A methionine on a helix of a bacterial anti-sigma factor antagonist lies among hydrophobic neighbours, in the site that a nanobody is modelled to cover. All structures and effects on binding described here are inferred by computation, and none has been observed experimentally.

Target: MQNKNEVTLKKQGSVVIFNIQGDITSFSEPFLNQAYKEANDQGTEKILLNLEEGAYINSGGIAVLIQILAQTKKNNQQISITGLSEHFKKIFNMVGITKFADIHNDVESAIAVMSK

Starting nanobody: QVQLVETGGGSVQAGDSLTLSCAASERTDGILIIGWYRQVPGKEREPVAALIIEYGITNYADSVEGRFTISRDNAKNTMYLRMSSLKPEDTAVYYCAALVQLAPYYSEIYWGQGTQVTVSS

Predicted starting complex, target first:
């Protein structure tokens, strides 16, 4: 079954938050890529991926996220992720996501760290 | 349910190459991601390499990028870590891991028991 993501951007201070609703799969790619392009075109230096609690992320979704995270590294953007279950934190650690992104338990704690 | 067995570890000299193998106990179509980790005594296990099988996307630790290659032989249900230009700091116990889809919204990570790699200067 295919799920459609909804990605909305919200600026909070210097951080642009991607509010990502729904499961993340390979079908999420155009929506996530468009959100990244919009943030990047605005000169964004700090990005927070806020995943919906309980969302499932399949291997295609992980692939899309890794490609976006690699782009943030190339563009010297700070990126963090919140909304991961303990299960998905283990998966992200397995694939080496911490090379690209910090993982936080909630939006408030992520913003506090990212705002110095 | 799925058991992973590492082989190919051993003692080598700096600059040598070594290939680690990881065989799954039975063929499964549910393996989504494979990875290799290593652990030096007294330190936490660290990721070395990962492969997202369906998309062929790899990720490597900075310390091994360009020297190590993760791969998979689907026909034999075997995963590999080819290590070249080995350094003494690569000395560790190496573990393979696999993320396996067990149901539509349920997956688990399976670990091998580890194989020792020792690199002498």
């Amino acid at each position: 079954m295919q799920n459609k993501n909804e990605v909305t951007l919200k600026k909070q201070g210097s951080v642009v938050i991607f509010n990502i609703q729904g499961d993340i799969t390979s079908f999420s790619e155009p929506f996530l890529n468009q959100a990244y392009k919009e943030a990047n075109d605005q000169g964004t230096e700090k990005i927070l991926l806020n995943l919906e609690e309980g969302a499932y992320i399949n291997s295609g979704g992980i692939a899309v996220l890794i490609q976006i995270l690699a782009q943030t590294k190339k563009n010297n953007q700070q990126i963090s992720i919140t909304g991961l279950s303990e299960h998905f934190k283990k998966i992200f650690n397995m694939v080496g996501i911490t090379k690209f992104a910090d993982i936080h338990n909630d939006v408030e704690s992520a913003i506090a760290v990212m705002s110095k | 349910q799925v058991q992973l067995v590492e082989t190919g570890g051993g003692s080598v000299q700096a600059g040598d190459s070594l290939t680690l193998s990881c065989a799954a106990s039975e063929r499964t179509d549910g393996i989504l991601i494979i990875g290799w980790y290593r652990q030096v005594p007294g330190k936490e296990r660290e990721p070395v390499a990962a492969l997202i099988i369906e998309y062929g996307i790899t990720n490597y630790a900075d310390s091994v990028e360009g020297r190590f290659t993760i791969s998979r032989d689907n026909a034999k249900n075997t995963m590999y870590l080819r290590m070249s230009s080995l350094k003494p700091e690569d000395t560790a116990v190496y573990y393979c891991a696999a993320l396996v889809q067990l149901a539509p919204y349920y997956s688990e990570i399976y670990w091998g028991q580890g194989t020792q790699v020792t690199v002498s200067s």

That methionine is target M94. Numbering runs sequentially along each chain, without an antibody scheme. Substitutions are always in the binder, and each mutant is made from and compared with the template, the best design so far.

Problem: What does N59->W do in CDR2?

Solution: Predicted binding is greatly reduced. The asparagine hydrogen-bonds to the backbone of target V95 and G96, whereas the mutant cannot be placed reliably. Tryptophan is probably too bulky and cannot reproduce the amide's bonds.

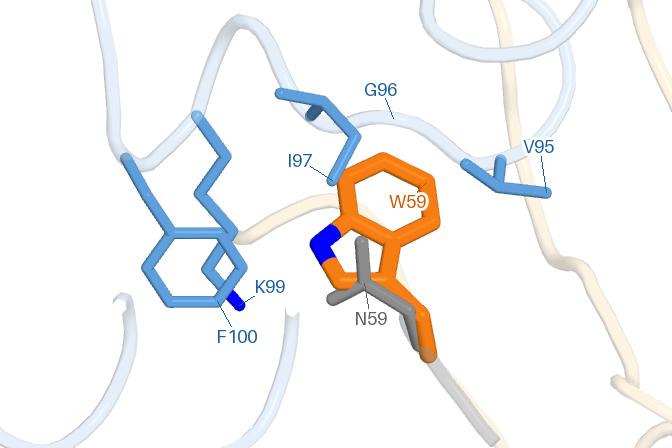
N59->W overlaid on the template pose, with the old side chain gray, the new orange, and target V95, G96 and F100 blue. Each close-up shows one of several predicted models, with close polar atoms joined by dashes; the discussion ignores those that don't recur across predictions.

Problem: How does Y55->N + L99->I, spanning CDR2 and CDR3, fare?

Solution: It is far inferior by the score and has no dependable pose. Binder Y55 covers target S26, S59, G60 and A63, while L99 meets target I91 and M94. Either lost aromatic surface or altered branching could be responsible.

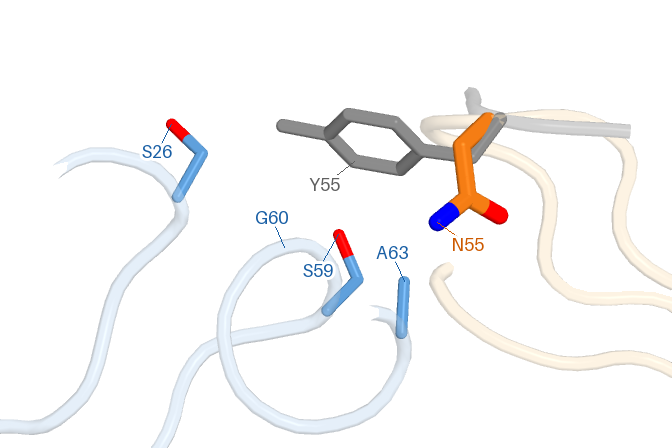
Y55->N overlaid on the template pose, beside target S26, S59, G60 and A63.

Problem: What follows from I109->V in CDR3?

Solution: Predicted binding is sharply reduced. Isoleucine rests against target K90, I91 and M94; with valine, no convincing complex forms. The missing carbon may be needed to reach this patch.

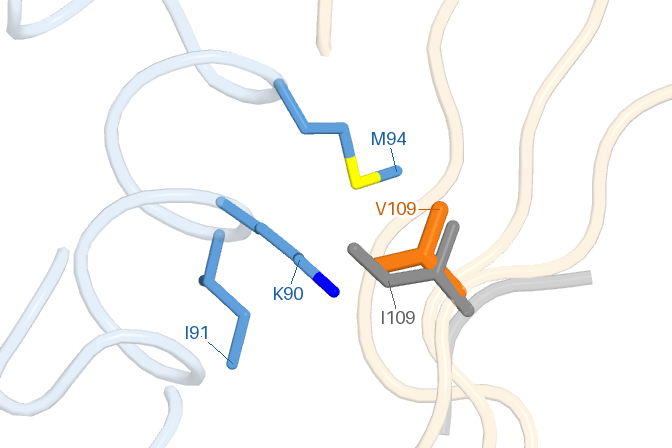
I109->V with target K90, I91 and M94.

Problem: What is the effect of L32->V in CDR1?

Solution: Predicted binding is greatly improved, and this becomes the template. Leucine only grazes target S59, while valine sits against it. Binder I33 also gains S59 as Y55 loses it, and binder N59 reaches target F100. The shorter side chain may let the loop settle closer.

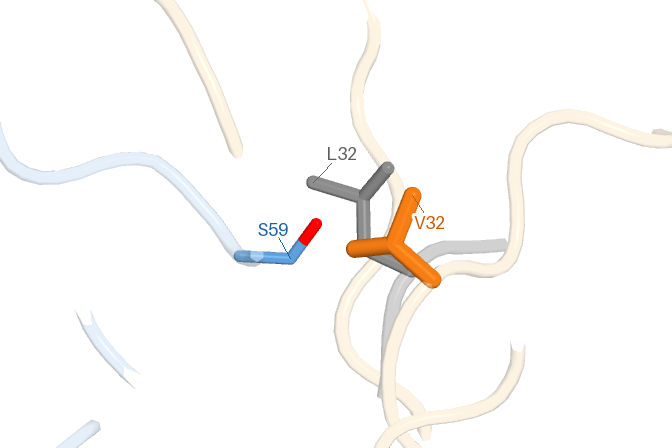
L32->V with target S59.

Problem: How does I109->W in CDR3 compare?

Solution: The mutant is far inferior by the score. Tryptophan keeps target M94 but gives up K90 and I91. Binder P47 and W111 gain M94, while I33 loses it. Taken with the valine result, this suggests a space sized for isoleucine.

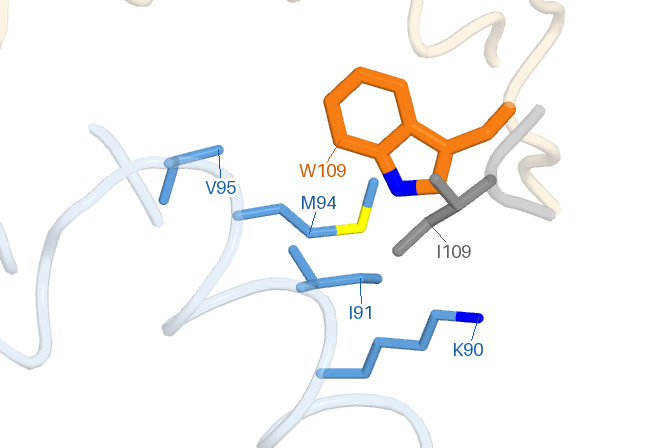
I109->W with target K90, I91, M94 and V95.

Problem: What happens with S107->D in CDR3?

Solution: Predicted binding is improved, and the substitution is kept. Aspartate retains serine's hydrogen bonds to target H87 and adds packing and a hydrogen bond with target Y56, which binder Q101 releases. A carboxylate plausibly suits these two neighbouring donors.

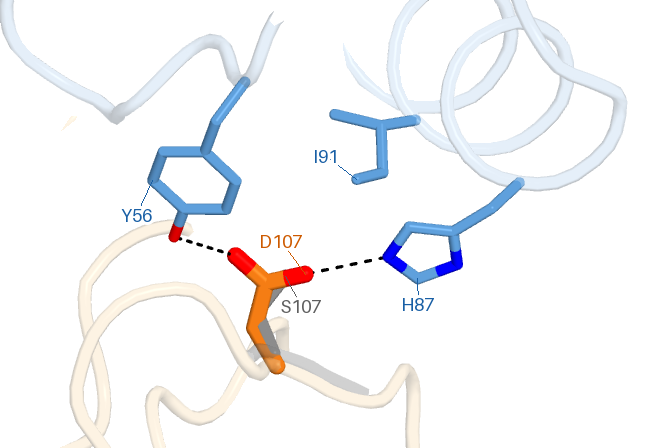
S107->D with target Y56, H87 and I91.

Problem: What does the CDR3 pair L99->R + Y105->W do?

Solution: Predicted binding is severely reduced, leaving the pose uncertain. In the template, L99 touches target I91 and M94, and Y105 touches target Y56. Burying a charge in the hydrophobic patch is a likely cost, but the two effects cannot be separated.

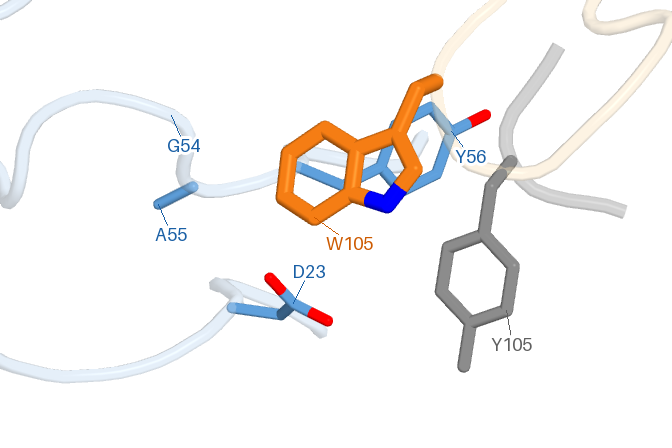
Y105->W overlaid on the template pose, near target D23, G54, A55 and Y56.

Problem: How does A50->W in CDR2 fare?

Solution: By the score, it is far inferior. Tryptophan keeps alanine's contact with target V95 and bonds to its backbone, but binder I33 loses target M94, and Y37 and P47 lose target N93. The ring may wedge the surfaces apart.

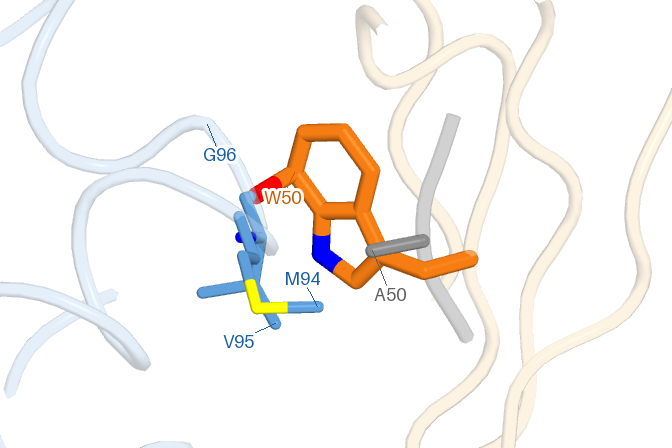
A50->W with target M94, V95 and G96.

Problem: What comes of I33->G in CDR1?

Solution: Predicted binding is greatly reduced. Isoleucine lies against target S59, M94 and V95. Glycine has no side chain to offer them, and no reliable pose emerges.

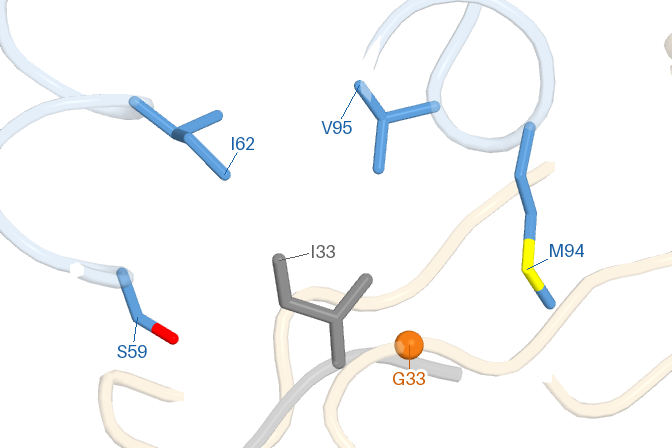
I33->G with target S59, I62, M94 and V95.

Problem: What about an aromatic ring there, I33->Y?

Solution: This mutant is far inferior by the score, with its placement unresolved. Tyrosine probably overfills the space that isoleucine occupies beside target M94 and V95.

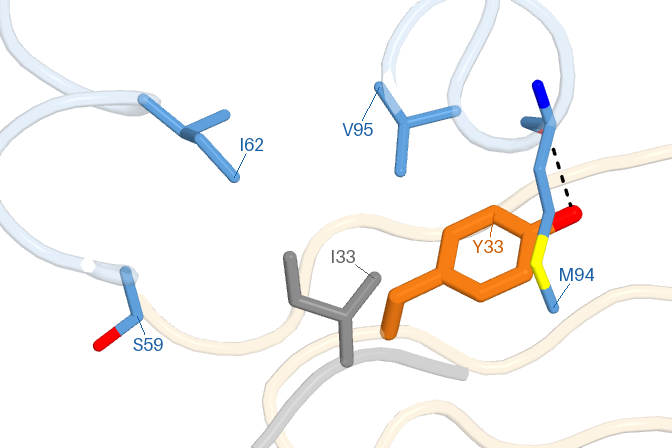
I33->Y with target S59, I62, M94 and V95.

Problem: And a small polar side chain, I33->S?

Solution: Predicted binding is again sharply reduced, without a credible complex. The three replacements together suggest that target M94 and V95 favor a medium-sized aliphatic partner here.

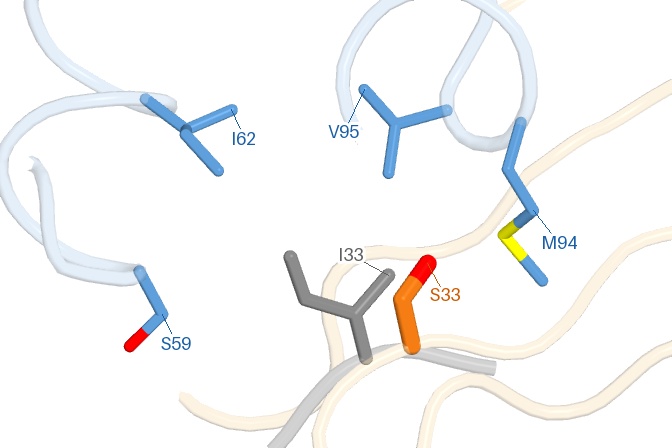
I33->S with target S59, I62, M94 and V95.

Problem: What does I57->T do in CDR2?

Solution: Predicted binding is essentially unchanged, so the template stays. Threonine preserves isoleucine's contact with target A63 and adds I66. Both residues branch at the beta carbon, which may suffice here.

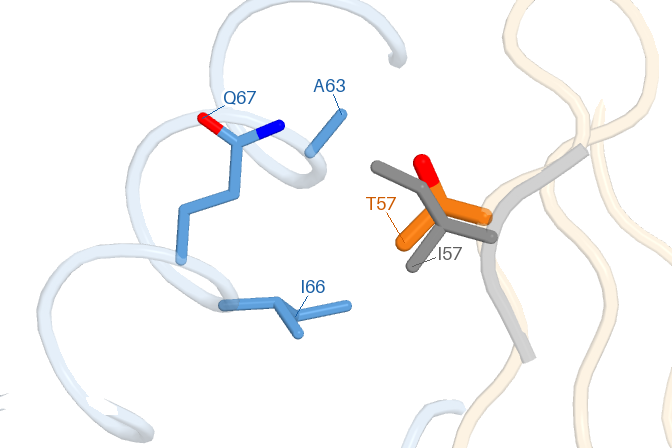
I57->T with target A63, I66 and Q67.

Problem: How does the CDR2 pair I52->F + N59->F compare?

Solution: It is far inferior by the score. Binder F52 keeps target I62 and trades A63 for I66 and V95. Binder F59 touches target F100 but forfeits the backbone bonds to V95 and G96, and binder I33 and Y37 also lose contacts. Crowding, lost hydrogen bonds or both may be responsible.

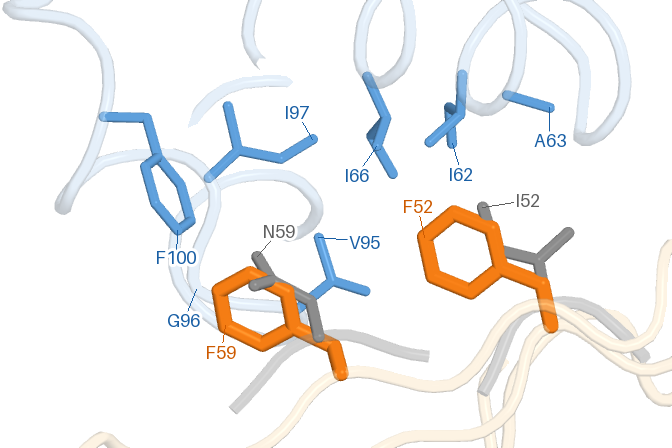
I52->F + N59->F with target I62, A63, I66, V95, G96 and F100.

Problem: What is the effect of Y55->M in CDR2?

Solution: Predicted binding is reduced. Both side chains touch target G60 and A63; meanwhile binder P47 moves from target N93 to G96, and binder E54 bonds to target S59. These contacts do not clearly explain the decline.

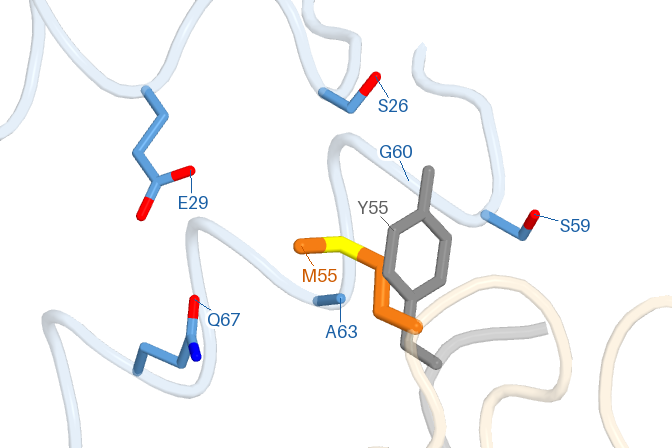
Y55->M with target S26, S59, G60 and A63.

Problem: What happens with G35->L in CDR1?

Solution: Predicted binding is strongly reduced. Glycine scarcely reaches target M94, whereas leucine presses on M94 and V95. Binder I33 loses M94, and Y37 and P47 lose target N93, suggesting that glycine leaves room the methionine needs.

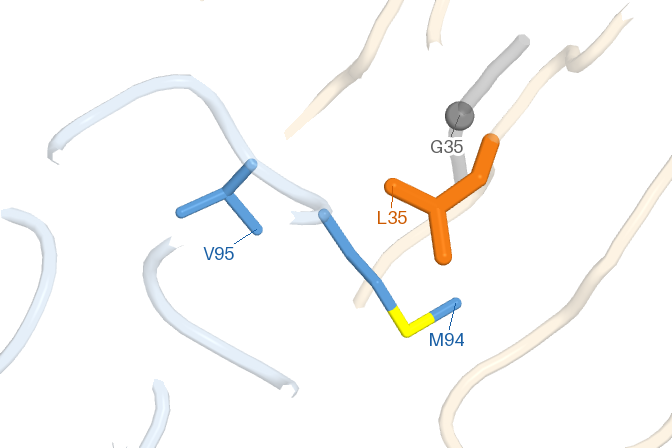
G35->L with target M94 and V95.

Problem: How does Y105->N in CDR3 fare?

Solution: It is about level by the score and is not adopted. Asparagine rests on target Y56 as tyrosine does, so an aromatic ring seems dispensable here.

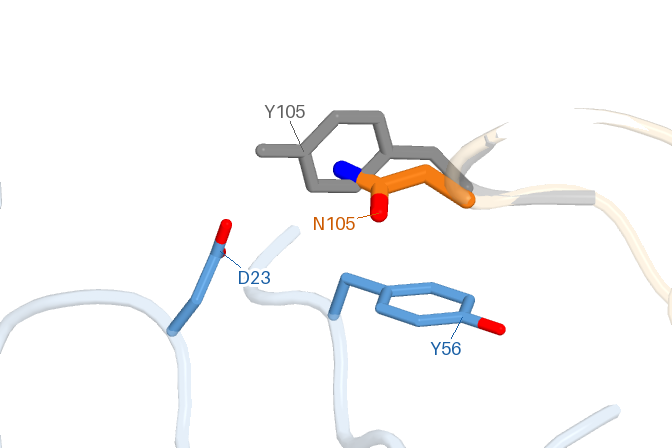
Y105->N with target D23 and Y56.

Problem: What does the adjacent Y106->Q do?

Solution: Predicted binding is practically unchanged, and the template stands. Either residue only brushes target Y56, so this position probably contributes little.

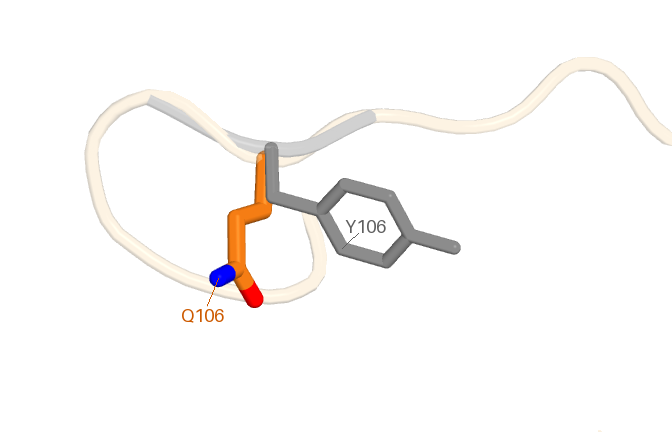
Y106->Q, with no target residue close enough to draw.

Problem: What follows from A50->D + A97->Y, in CDR2 and CDR3?

Solution: Predicted binding is greatly reduced. Binder D50 exchanges packing against target V95 for a backbone bond to G96, and Y97 presses on target M94, which alanine hardly reaches. The pose shifts, and binder I33 loses target S59 and M94. Either buried charge or added bulk could explain this.

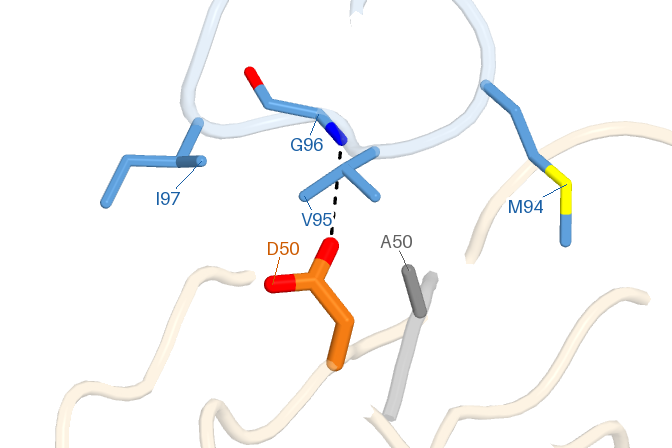
A50->D with target M94, V95, G96 and I97.

Problem: How does I52->L + Y105->R, in CDR2 and CDR3, compare?

Solution: It is superior by the score and becomes the template. Leucine keeps target I62 and A63 and adds I66 and V95. Arginine still lies on target Y56, adding a salt bridge to D23 and a hydrogen bond to the G54 backbone. Binder V32 loses target S59, and I109 loses target M94. Broader packing and charge pairing may both help, but neither is tested alone.

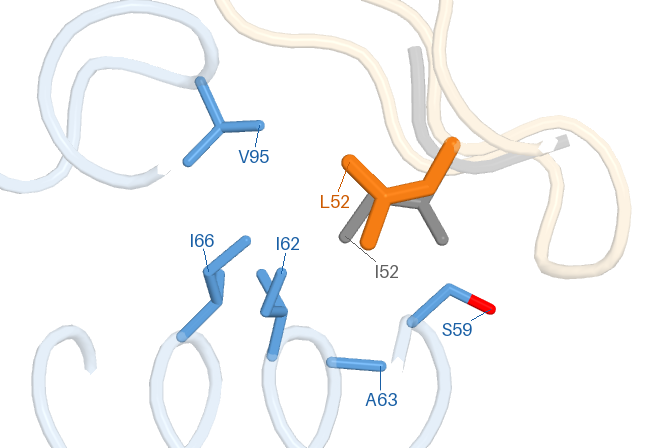
I52->L with target S59, I62, A63, I66 and V95.

The best design overall carries L32->V + I52->L + Y105->R + S107->D. Its modelled interface is confident, and predicted binding is greatly improved over the start.

Final nanobody: QVQLVETGGGSVQAGDSLTLSCAASERTDGIVIIGWYRQVPGKEREPVAALLIEYGITNYADSVEGRFTISRDNAKNTMYLRMSSLKPEDTAVYYCAALVQLAPRYDEIYWGQGTQVTVSS

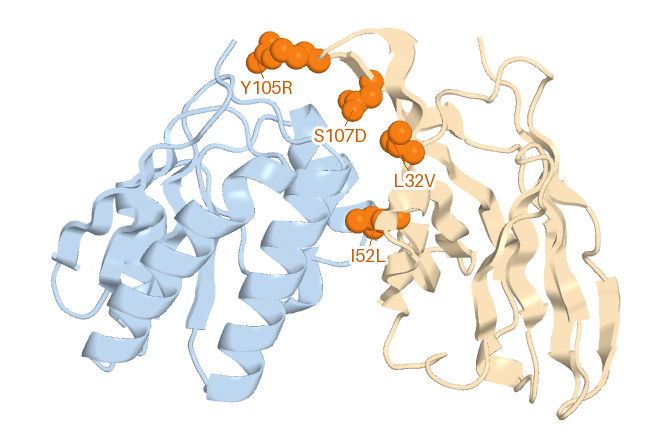
The final complex, with the target pale blue, the binder pale orange and the substituted side chains as orange spheres.

The predictions favor closely fitted aliphatic side chains against target I91, M94 and V95: binder I33, L99 and I109, with small G35 and A50 leaving room. Nearby they favor valine at binder position 32, and leucine at 52 when paired with arginine at 105. Binder Y55 is preferred to methionine over target G60 and A63.

Around this core, the favored design makes polar contacts: binder Y37 and N59 bond to the target's N93 to V95 stretch, D107 bridges target Y56 and H87, and binder R105 and D62 pair with target D23 and K99. Binder positions 57, 105 and 106 appear tolerant of the single substitutions tried. The predictions argue against resizing binder I33 or I109, adding bulk at 35, 50 or 59, and, less certainly, placing charge against the hydrophobic patch.